Fitting a nanobody to a bacterial DUF3768 protein

A phenylalanine sits on a strand of this target, a bacterial DUF3768 domain-containing protein, with its aromatic ring available to a binder. Nearby lie an arginine, a tyrosine and a loop bearing a leucine. Our binder is a nanobody, and every structure and outcome here is computed rather than measured.

Target sequence: MGVAGRVFQTAGINALPWQVQSKIRERVETFDQFTPDNDPYGEHDFGSFEVNDVGKVFWKIDYYDKQLERGSEDPSDPAQTTRVLTIMLAEEH

Starting nanobody: QVQLQESGGGLVQAGGSLRLSCAASGSNFLDMDTDWDRQAPGKQRELVATIGFIGGTNYADSVKGRFTISRDNAKNTVYLQMNSLKPEDTAVYYCNALVLTDSNSIRRYWGQGTQVTVSS

The two are predicted to dock like this:
């Protein structure tokens, strides 16, 4: 997740201890467990995993315009697209 | 809704310092990314500095080493410390916030802007 992208976390994630939040972000950054259920189109922009004592965590990438006001007109064009990563608990999905 | 109020702008001589403040109300301050942008007359608005929800910071190359963004969660306020100011830093500075909505989408809110003028 470079300077061009943004990362947001839901209230449930934000309520976890900082060390747990940090490990969750690390797992999202290294996630490679895509299946037809969680990545039916092979885009690698959605995933989930279990976290001890927390439960299931989801993450997704949405493609916004550069002003982050609406969805990108062309998500494949980095000149007009900002990638936004959101991390959430299953019950917040 | 989020409301943002900038303050701390003004006239300063080159080489001087100013500290801008961006006070937030209406939402949980901890859940926002906050950016400072600036716009000089006749130029496009440019991103100056960001501070992410988890405290990560980033700076435009033109201000690295001179500007520092920081956050005081108890006061719901983000600061931009501007040192070693140059005439080319003259602009209206806008704080803006990015907020995750209940539908897990992003919304941006803007402050009104505060003028910074750096005389040579």
């Amino acid at each position: 997740m470079g300077v061009a992208g943004r990362v947001f976390q839901t209230a449930g994630i934000n309520a976890l201890p900082w060390q747990v939040q940090s490990k969750i972000r690390e797992r999202v950054e290294t996630f490679d467990q895509f299946t037809p259920d969680n990545d039916p189109y092979g885009e690698h922009d959605f995933g989930s995993f279990e976290v001890n004592d927390v439960g299931k965590v989801f993450w997704k990438i949405d493609y916004y315009d550069k002003q982050l006001e609406r969805g990108s007109e062309d998500p494949s064009d980095p000149a007009q697209t900002t990638r936004v990563l959101t991390i959430m608990l299953a019950e917040e999905h | 809704q989020v409301q943002l109020q900038e303050s701390g702008g003004g006239l300063v001589q080159a080489g001087g310092s100013l500290r801008l403040s961006c006070a937030a109300s209406g939402s949980n301050f901890l859940d926002m990314d906050t950016d400072w942008d600036r716009q000089a007359p006749g130029k496009q608005r440019e991103l100056v500095a960001t501070i992410g929800f988890i405290g990560g910071t980033n700076y435009a190359d033109s201000v690295k080493g001179r500007f520092t963004i920081s956050r005081d969660n108890a006061k719901n306020t983000v600061y931009l410390q501007m040192n070693s100011l140059k005439p080319e830093d003259t602009a209206v500075y806008y704080c803006n916030a990015l907020v995750l909505t209940d539908s897990n989408s992003i919304r941006r809110y803007w402050g009104q802007g505060t003028q910074v003028t750096v005389s040579s």

Numbering runs sequentially along each chain, without an antibody scheme. Initially, the nanobody's CDR3 loop places Leu98, Leu100 and Ile106 against target Phe8, while Asp33 and Asp35 in CDR1 form salt bridges with target Arg6. Substitutions are always in the nanobody, and each candidate is built on the running best and compared with it.

What's the likely effect of I54L, S103D, S105E and I106P? Result: likely a large loss in binding. Ile54 in CDR2 had rested on target Trp18 and Arg25, and Ile106 on Phe8, Tyr64 and Val84, while the serines contributed little. No reliable bound pose emerges, so the new contacts are unknown and no single substitution can be blamed.

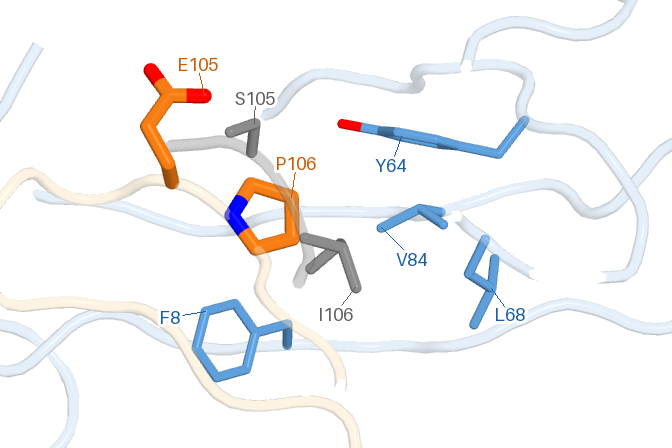
I106P and S105E near target Phe8, Tyr64, Leu68 and Val84, with old side chains gray, new ones orange and target residues blue. Throughout, dashed lines are the polar contacts of just the one model drawn; only those that persist from model to model count as bonds in the text.

Do N58K and I106P sacrifice binding strength? Result: yes, predicted strength falls sharply. Again the complex cannot be modelled with confidence. Asn58 in CDR2 had no lasting contact, so suspicion falls on proline, which shortens the side chain at 106 and constrains the loop.

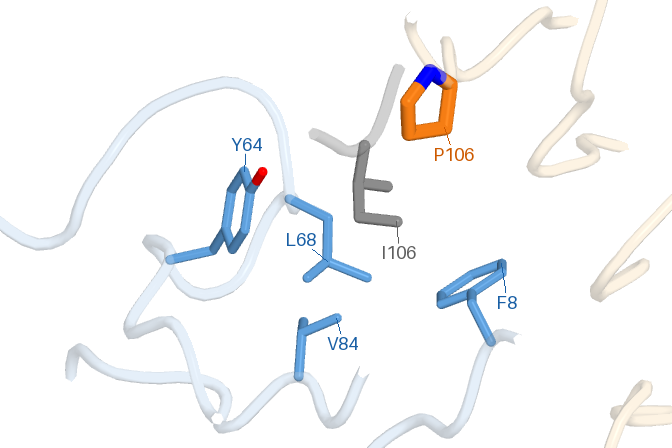
I106P overlaid on the earlier pose, with target Phe8, Tyr64, Leu68 and Val84.

What's the binding verdict on L100F with I106P? Result: unfavorable, with much weaker predicted binding. Leu100 had nestled against target Phe8, Thr10 and Thr86, and no convincing pose survives. Proline recurs in all these losses, which implicates it and leaves phenylalanine at 100 without a fair test.

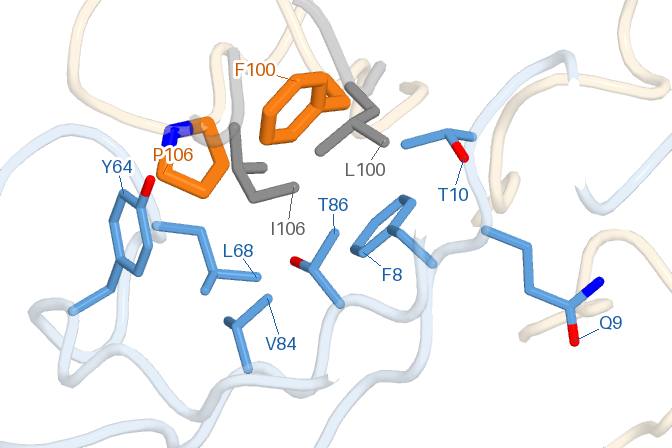
L100F and I106P overlaid on the earlier pose, with target Phe8, Thr10, Tyr64, Val84 and Thr86.

Assume D31I, G56R, R107K and R108K were introduced. Is binding predicted to drop? Result: yes, steeply. Asp31 in CDR1 had hydrogen-bonded to target Asn14, which isoleucine's side chain cannot do, and Arg108 in CDR3 to the backbone of target Gln67. Gly56 and Arg107 had no regular partners. With no trustworthy pose, the cause stays open.

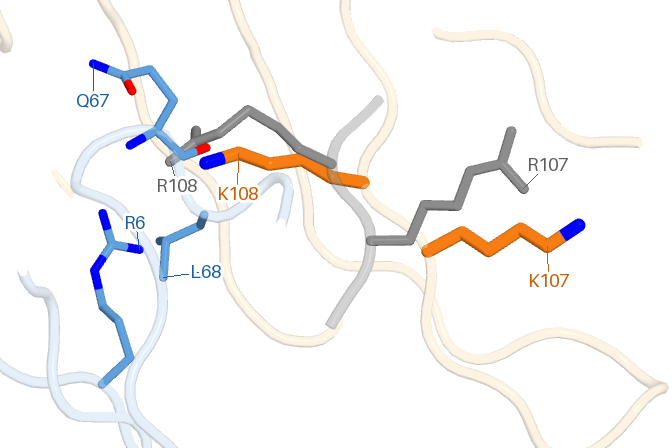
R108K and R107K overlaid on the earlier pose, with target Arg6, Gln67 and Leu68.

Would the T101R and R108K variant be expected to bind less well than the running best? Result: no, it is predicted to bind better. Arg108 had sat close to target Arg6, positive beside positive. Lys108 sheds that encounter, keeps the Gln67 bond and forms a salt bridge with target Glu69. This plausibly explains the gain, although Arg101, itself without a steady contact, may contribute. Nearby, the nanobody's Ser103 takes over a backbone hydrogen bond to target Lys60 from Asn104, which also loses its bond to Glu92. Both substitutions carry forward.

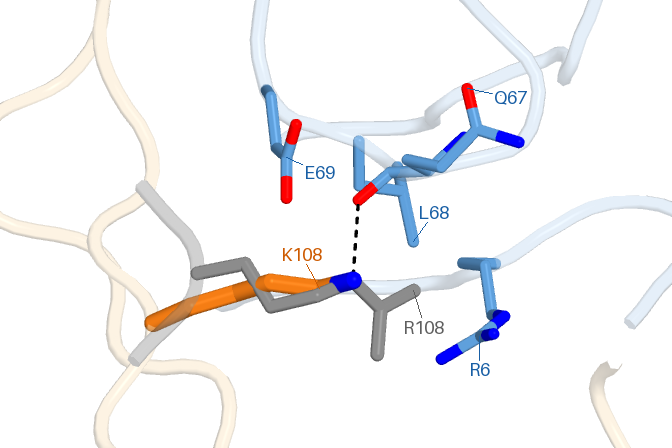
R108K with target Arg6, Gln67, Leu68 and Glu69.

Is the N28T and N104L variant predicted to be better, worse or tied? Result: better. In CDR3, Asn104 offered only a hydrogen bond to target Lys60. Leu104 bonds to that residue through the backbone and lies against Lys60, Met88 and His93, while the nanobody's Ile106 gains a backbone hydrogen bond to Tyr64. Some contacts fade, including Ser103's bond. Position 28 stays out of contact, so the added nonpolar packing is the likelier cause. Both join the running best.

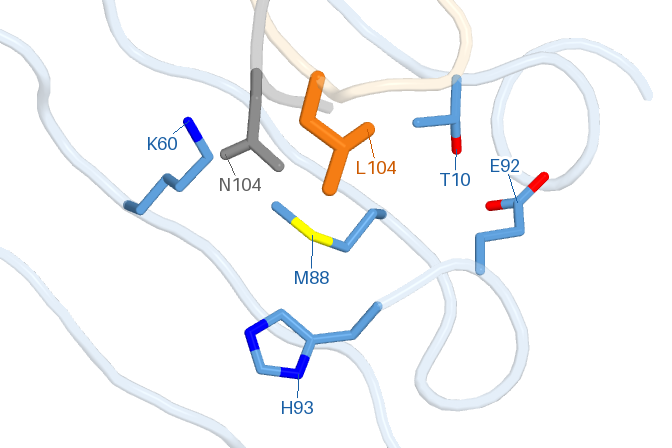
N104L with target Thr10, Lys60, Met88, Glu92 and His93.

What's the likely effect of L98F and L104R? Result: likely a large loss in binding. Phe98 meets target Phe8 and Leu68 just as leucine did, but Arg104 only grazes Lys60 and Tyr64, giving up the leucine's packing and backbone bond. A positive charge probably sits poorly beside Lys60, though the bulkier ring at 98 could also cost something.

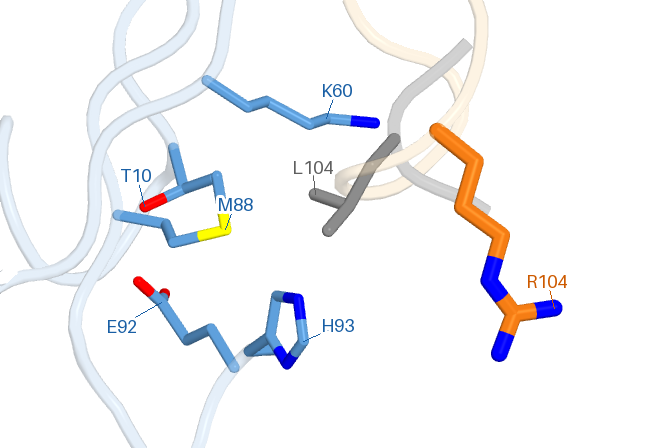
L104R with target Thr10, Lys60, Met88, Glu92 and His93.

Do I54M and L98D sacrifice binding strength? Result: yes, heavily, in the prediction. No dependable pose remains. Aspartate would put a charge where Leu98 covered target Phe8 and Leu68, a probable mismatch, but the change to Ile54's packing cannot be separated from it.

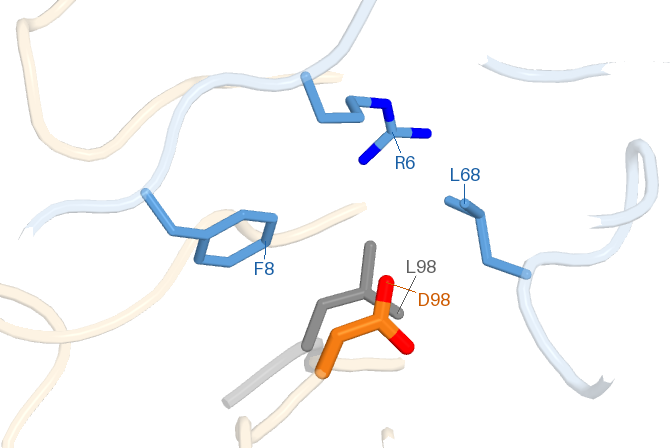
L98D overlaid on the earlier pose, with target Arg6, Phe8 and Leu68.

What's the binding verdict on D35E, L98P, L104F and I106Y? Result: unfavorable, with binding predicted to be far weaker. Together these alter a salt bridge to target Arg6 and the aliphatic side chains on Phe8, Met88 and Tyr64. Larger rings or a proline could distort that fit, but the pose is too uncertain to say.

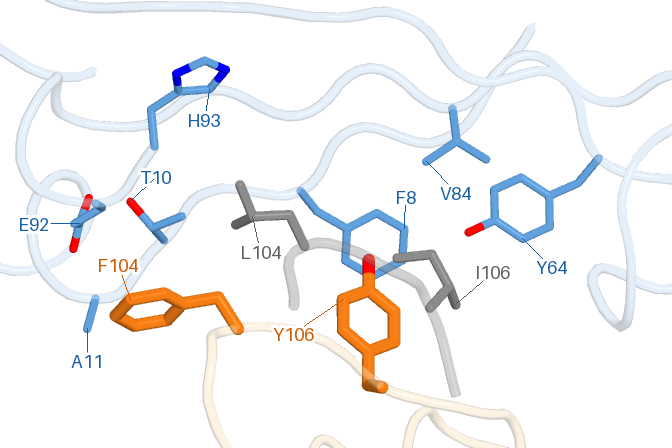
I106Y and L104F overlaid on the earlier pose, with target Phe8, Thr10, Tyr64, Val84, Glu92 and His93.

Assume D31N and D102R were introduced. Is binding predicted to drop? Result: no, it's predicted to rise. By now Asp31 only brushes target Asn14, as does its replacement, and position 102 in CDR3 has no stable partner either way. The contacts don't explain this gain. Both substitutions are kept.

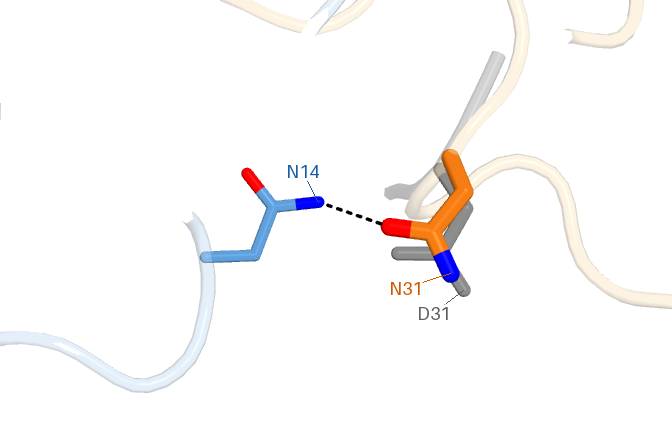
D31N with target Asn14.

Would the L100Q and K108H variant be expected to bind less well than the running best? Result: yes, far less well. Glutamine brings a polar amide to Leu100's place on target Phe8, Thr10 and Thr86. Histidine, shorter than lysine and mostly neutral, may not maintain the contacts with Gln67 and Glu69. Either could explain why no credible pose appears.

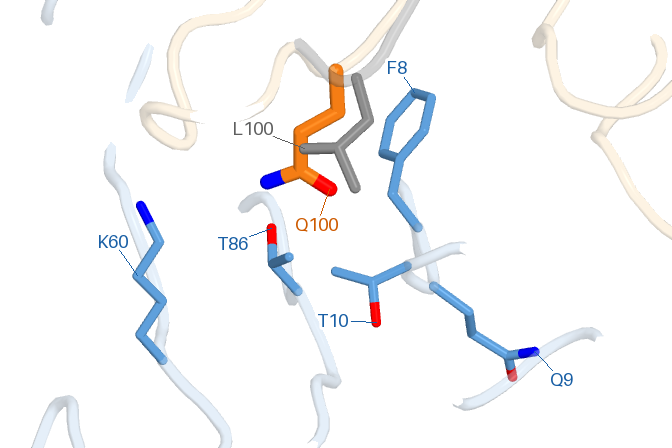
L100Q overlaid on the earlier pose, with target Phe8, Gln9, Thr10, Lys60 and Thr86.

Is the T34I and T57I variant predicted to be better, worse or tied? Result: roughly tied. These CDR1 and CDR2 positions make no sustained contact as threonine or isoleucine, consistent with so little change. The running best stands.

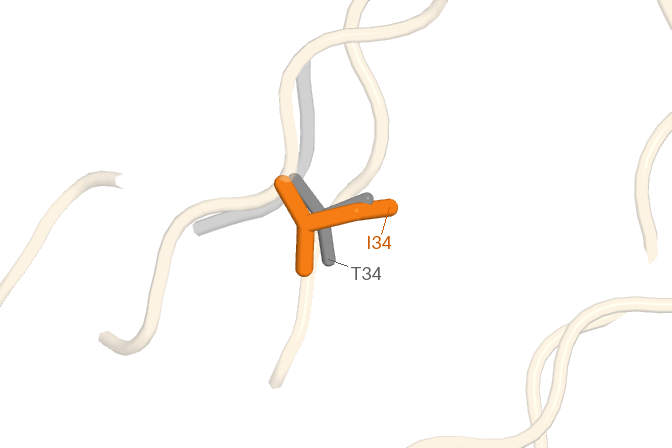
T34I, with no target residue near enough to draw.

What's the likely effect of D35L and F53Y? Result: likely a loss in binding. Tyr53 in CDR2 leans on target Asn14, which phenylalanine hardly reached, and the nanobody's Leu98 now meets Arg6. But Leu35 cannot replace aspartate's salt bridge to Arg6, and that probably outweighs the extra packing.

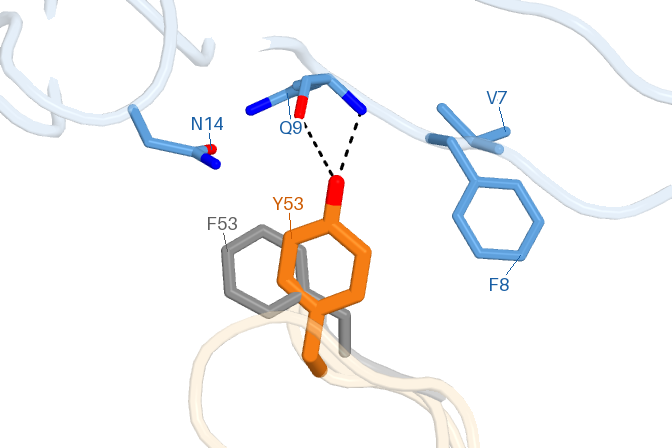
F53Y with target Val7, Phe8, Gln9 and Asn14.

Do D35E and I106E sacrifice binding strength? Result: yes, the predicted loss is large. Glu35 keeps the charge that paired with target Arg6 but lengthens its reach. Glu106 brings a charge to isoleucine's place among Phe8, Tyr64 and Val84. The latter seems the harsher change, though no firm pose is available to check.

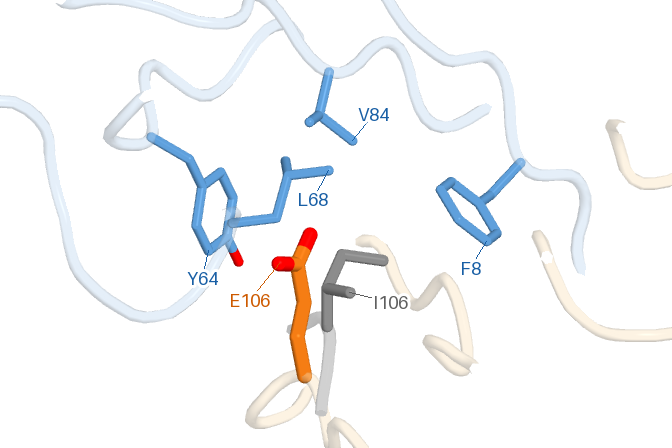
I106E overlaid on the earlier pose, with target Phe8, Tyr64, Leu68 and Val84.

What's the binding verdict on T34I, F53A, T57I and L98I? Result: favorable, with stronger predicted binding. Ile98 retains target Phe8 and Leu68, and the nanobody's Ile106 now reaches Leu68 too, although Lys108 loses its packing against Glu69. Ala53 gives up only a glancing contact with Asn14. Since T34I and T57I tied earlier, the gain probably comes from F53A, L98I or their combination. All four carry forward.

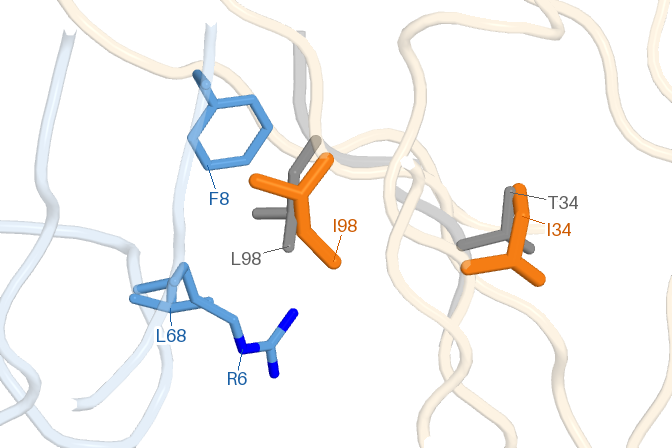
L98I and T34I with target Arg6, Phe8 and Leu68.

Assume I98L and L100D were introduced. Is binding predicted to drop? Result: yes, severely. Leu98 keeps target Leu68 but loses Phe8, Asp100 keeps Phe8 but loses Thr10 and Thr86, and the nanobody's Ile106 slips off Leu68. Leucine served at 98 in earlier designs, so the short, charged aspartate is the likelier culprit.

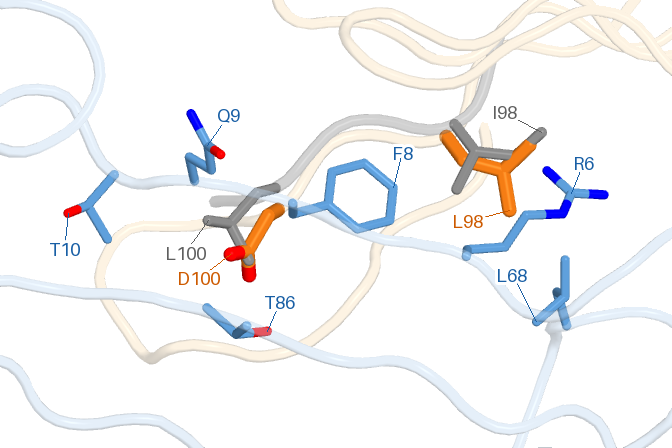
L100D and I98L with target Arg6, Phe8, Gln9, Thr10, Leu68 and Thr86.

The overall best carries N28T, D31N, T34I, F53A, T57I, L98I, T101R, D102R, N104L and R108K. It has a confidently modelled interface and is predicted to bind far better than the start.

Final nanobody: QVQLQESGGGLVQAGGSLRLSCAASGSTFLNMDIDWDRQAPGKQRELVATIGAIGGINYADSVKGRFTISRDNAKNTVYLQMNSLKPEDTAVYYCNAIVLRRSLSIRKYWGQGTQVTVSS

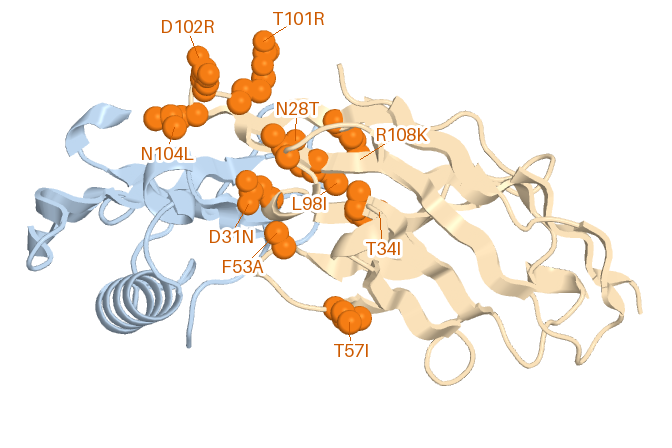
The final complex, with the target pale blue, the nanobody pale orange and side chains that differ from the start as orange spheres.

The predictions favor aliphatic side chains around target Phe8: nanobody Ile98 toward Leu68, Leu100 toward Thr10 and Thr86, and Ile106 toward Tyr64, Leu68 and Val84. Ile54 also meets Phe8 in the final model, along with Val7, Gln9 and Arg25, while Leu104 covers target Lys60 and Met88. Around this core, they favor nanobody aspartates at 33 and 35 for target Arg6, and hydrogen bonds from Asn31 to target Asn14 and from Lys108 to the Gln67 backbone.

They disfavor charged or polar side chains at 98, 100 and 106, proline at 98 or 106, arginine at 104 and loss of the acid at 35. Each of those changes came alongside others, so these cautions remain inferences.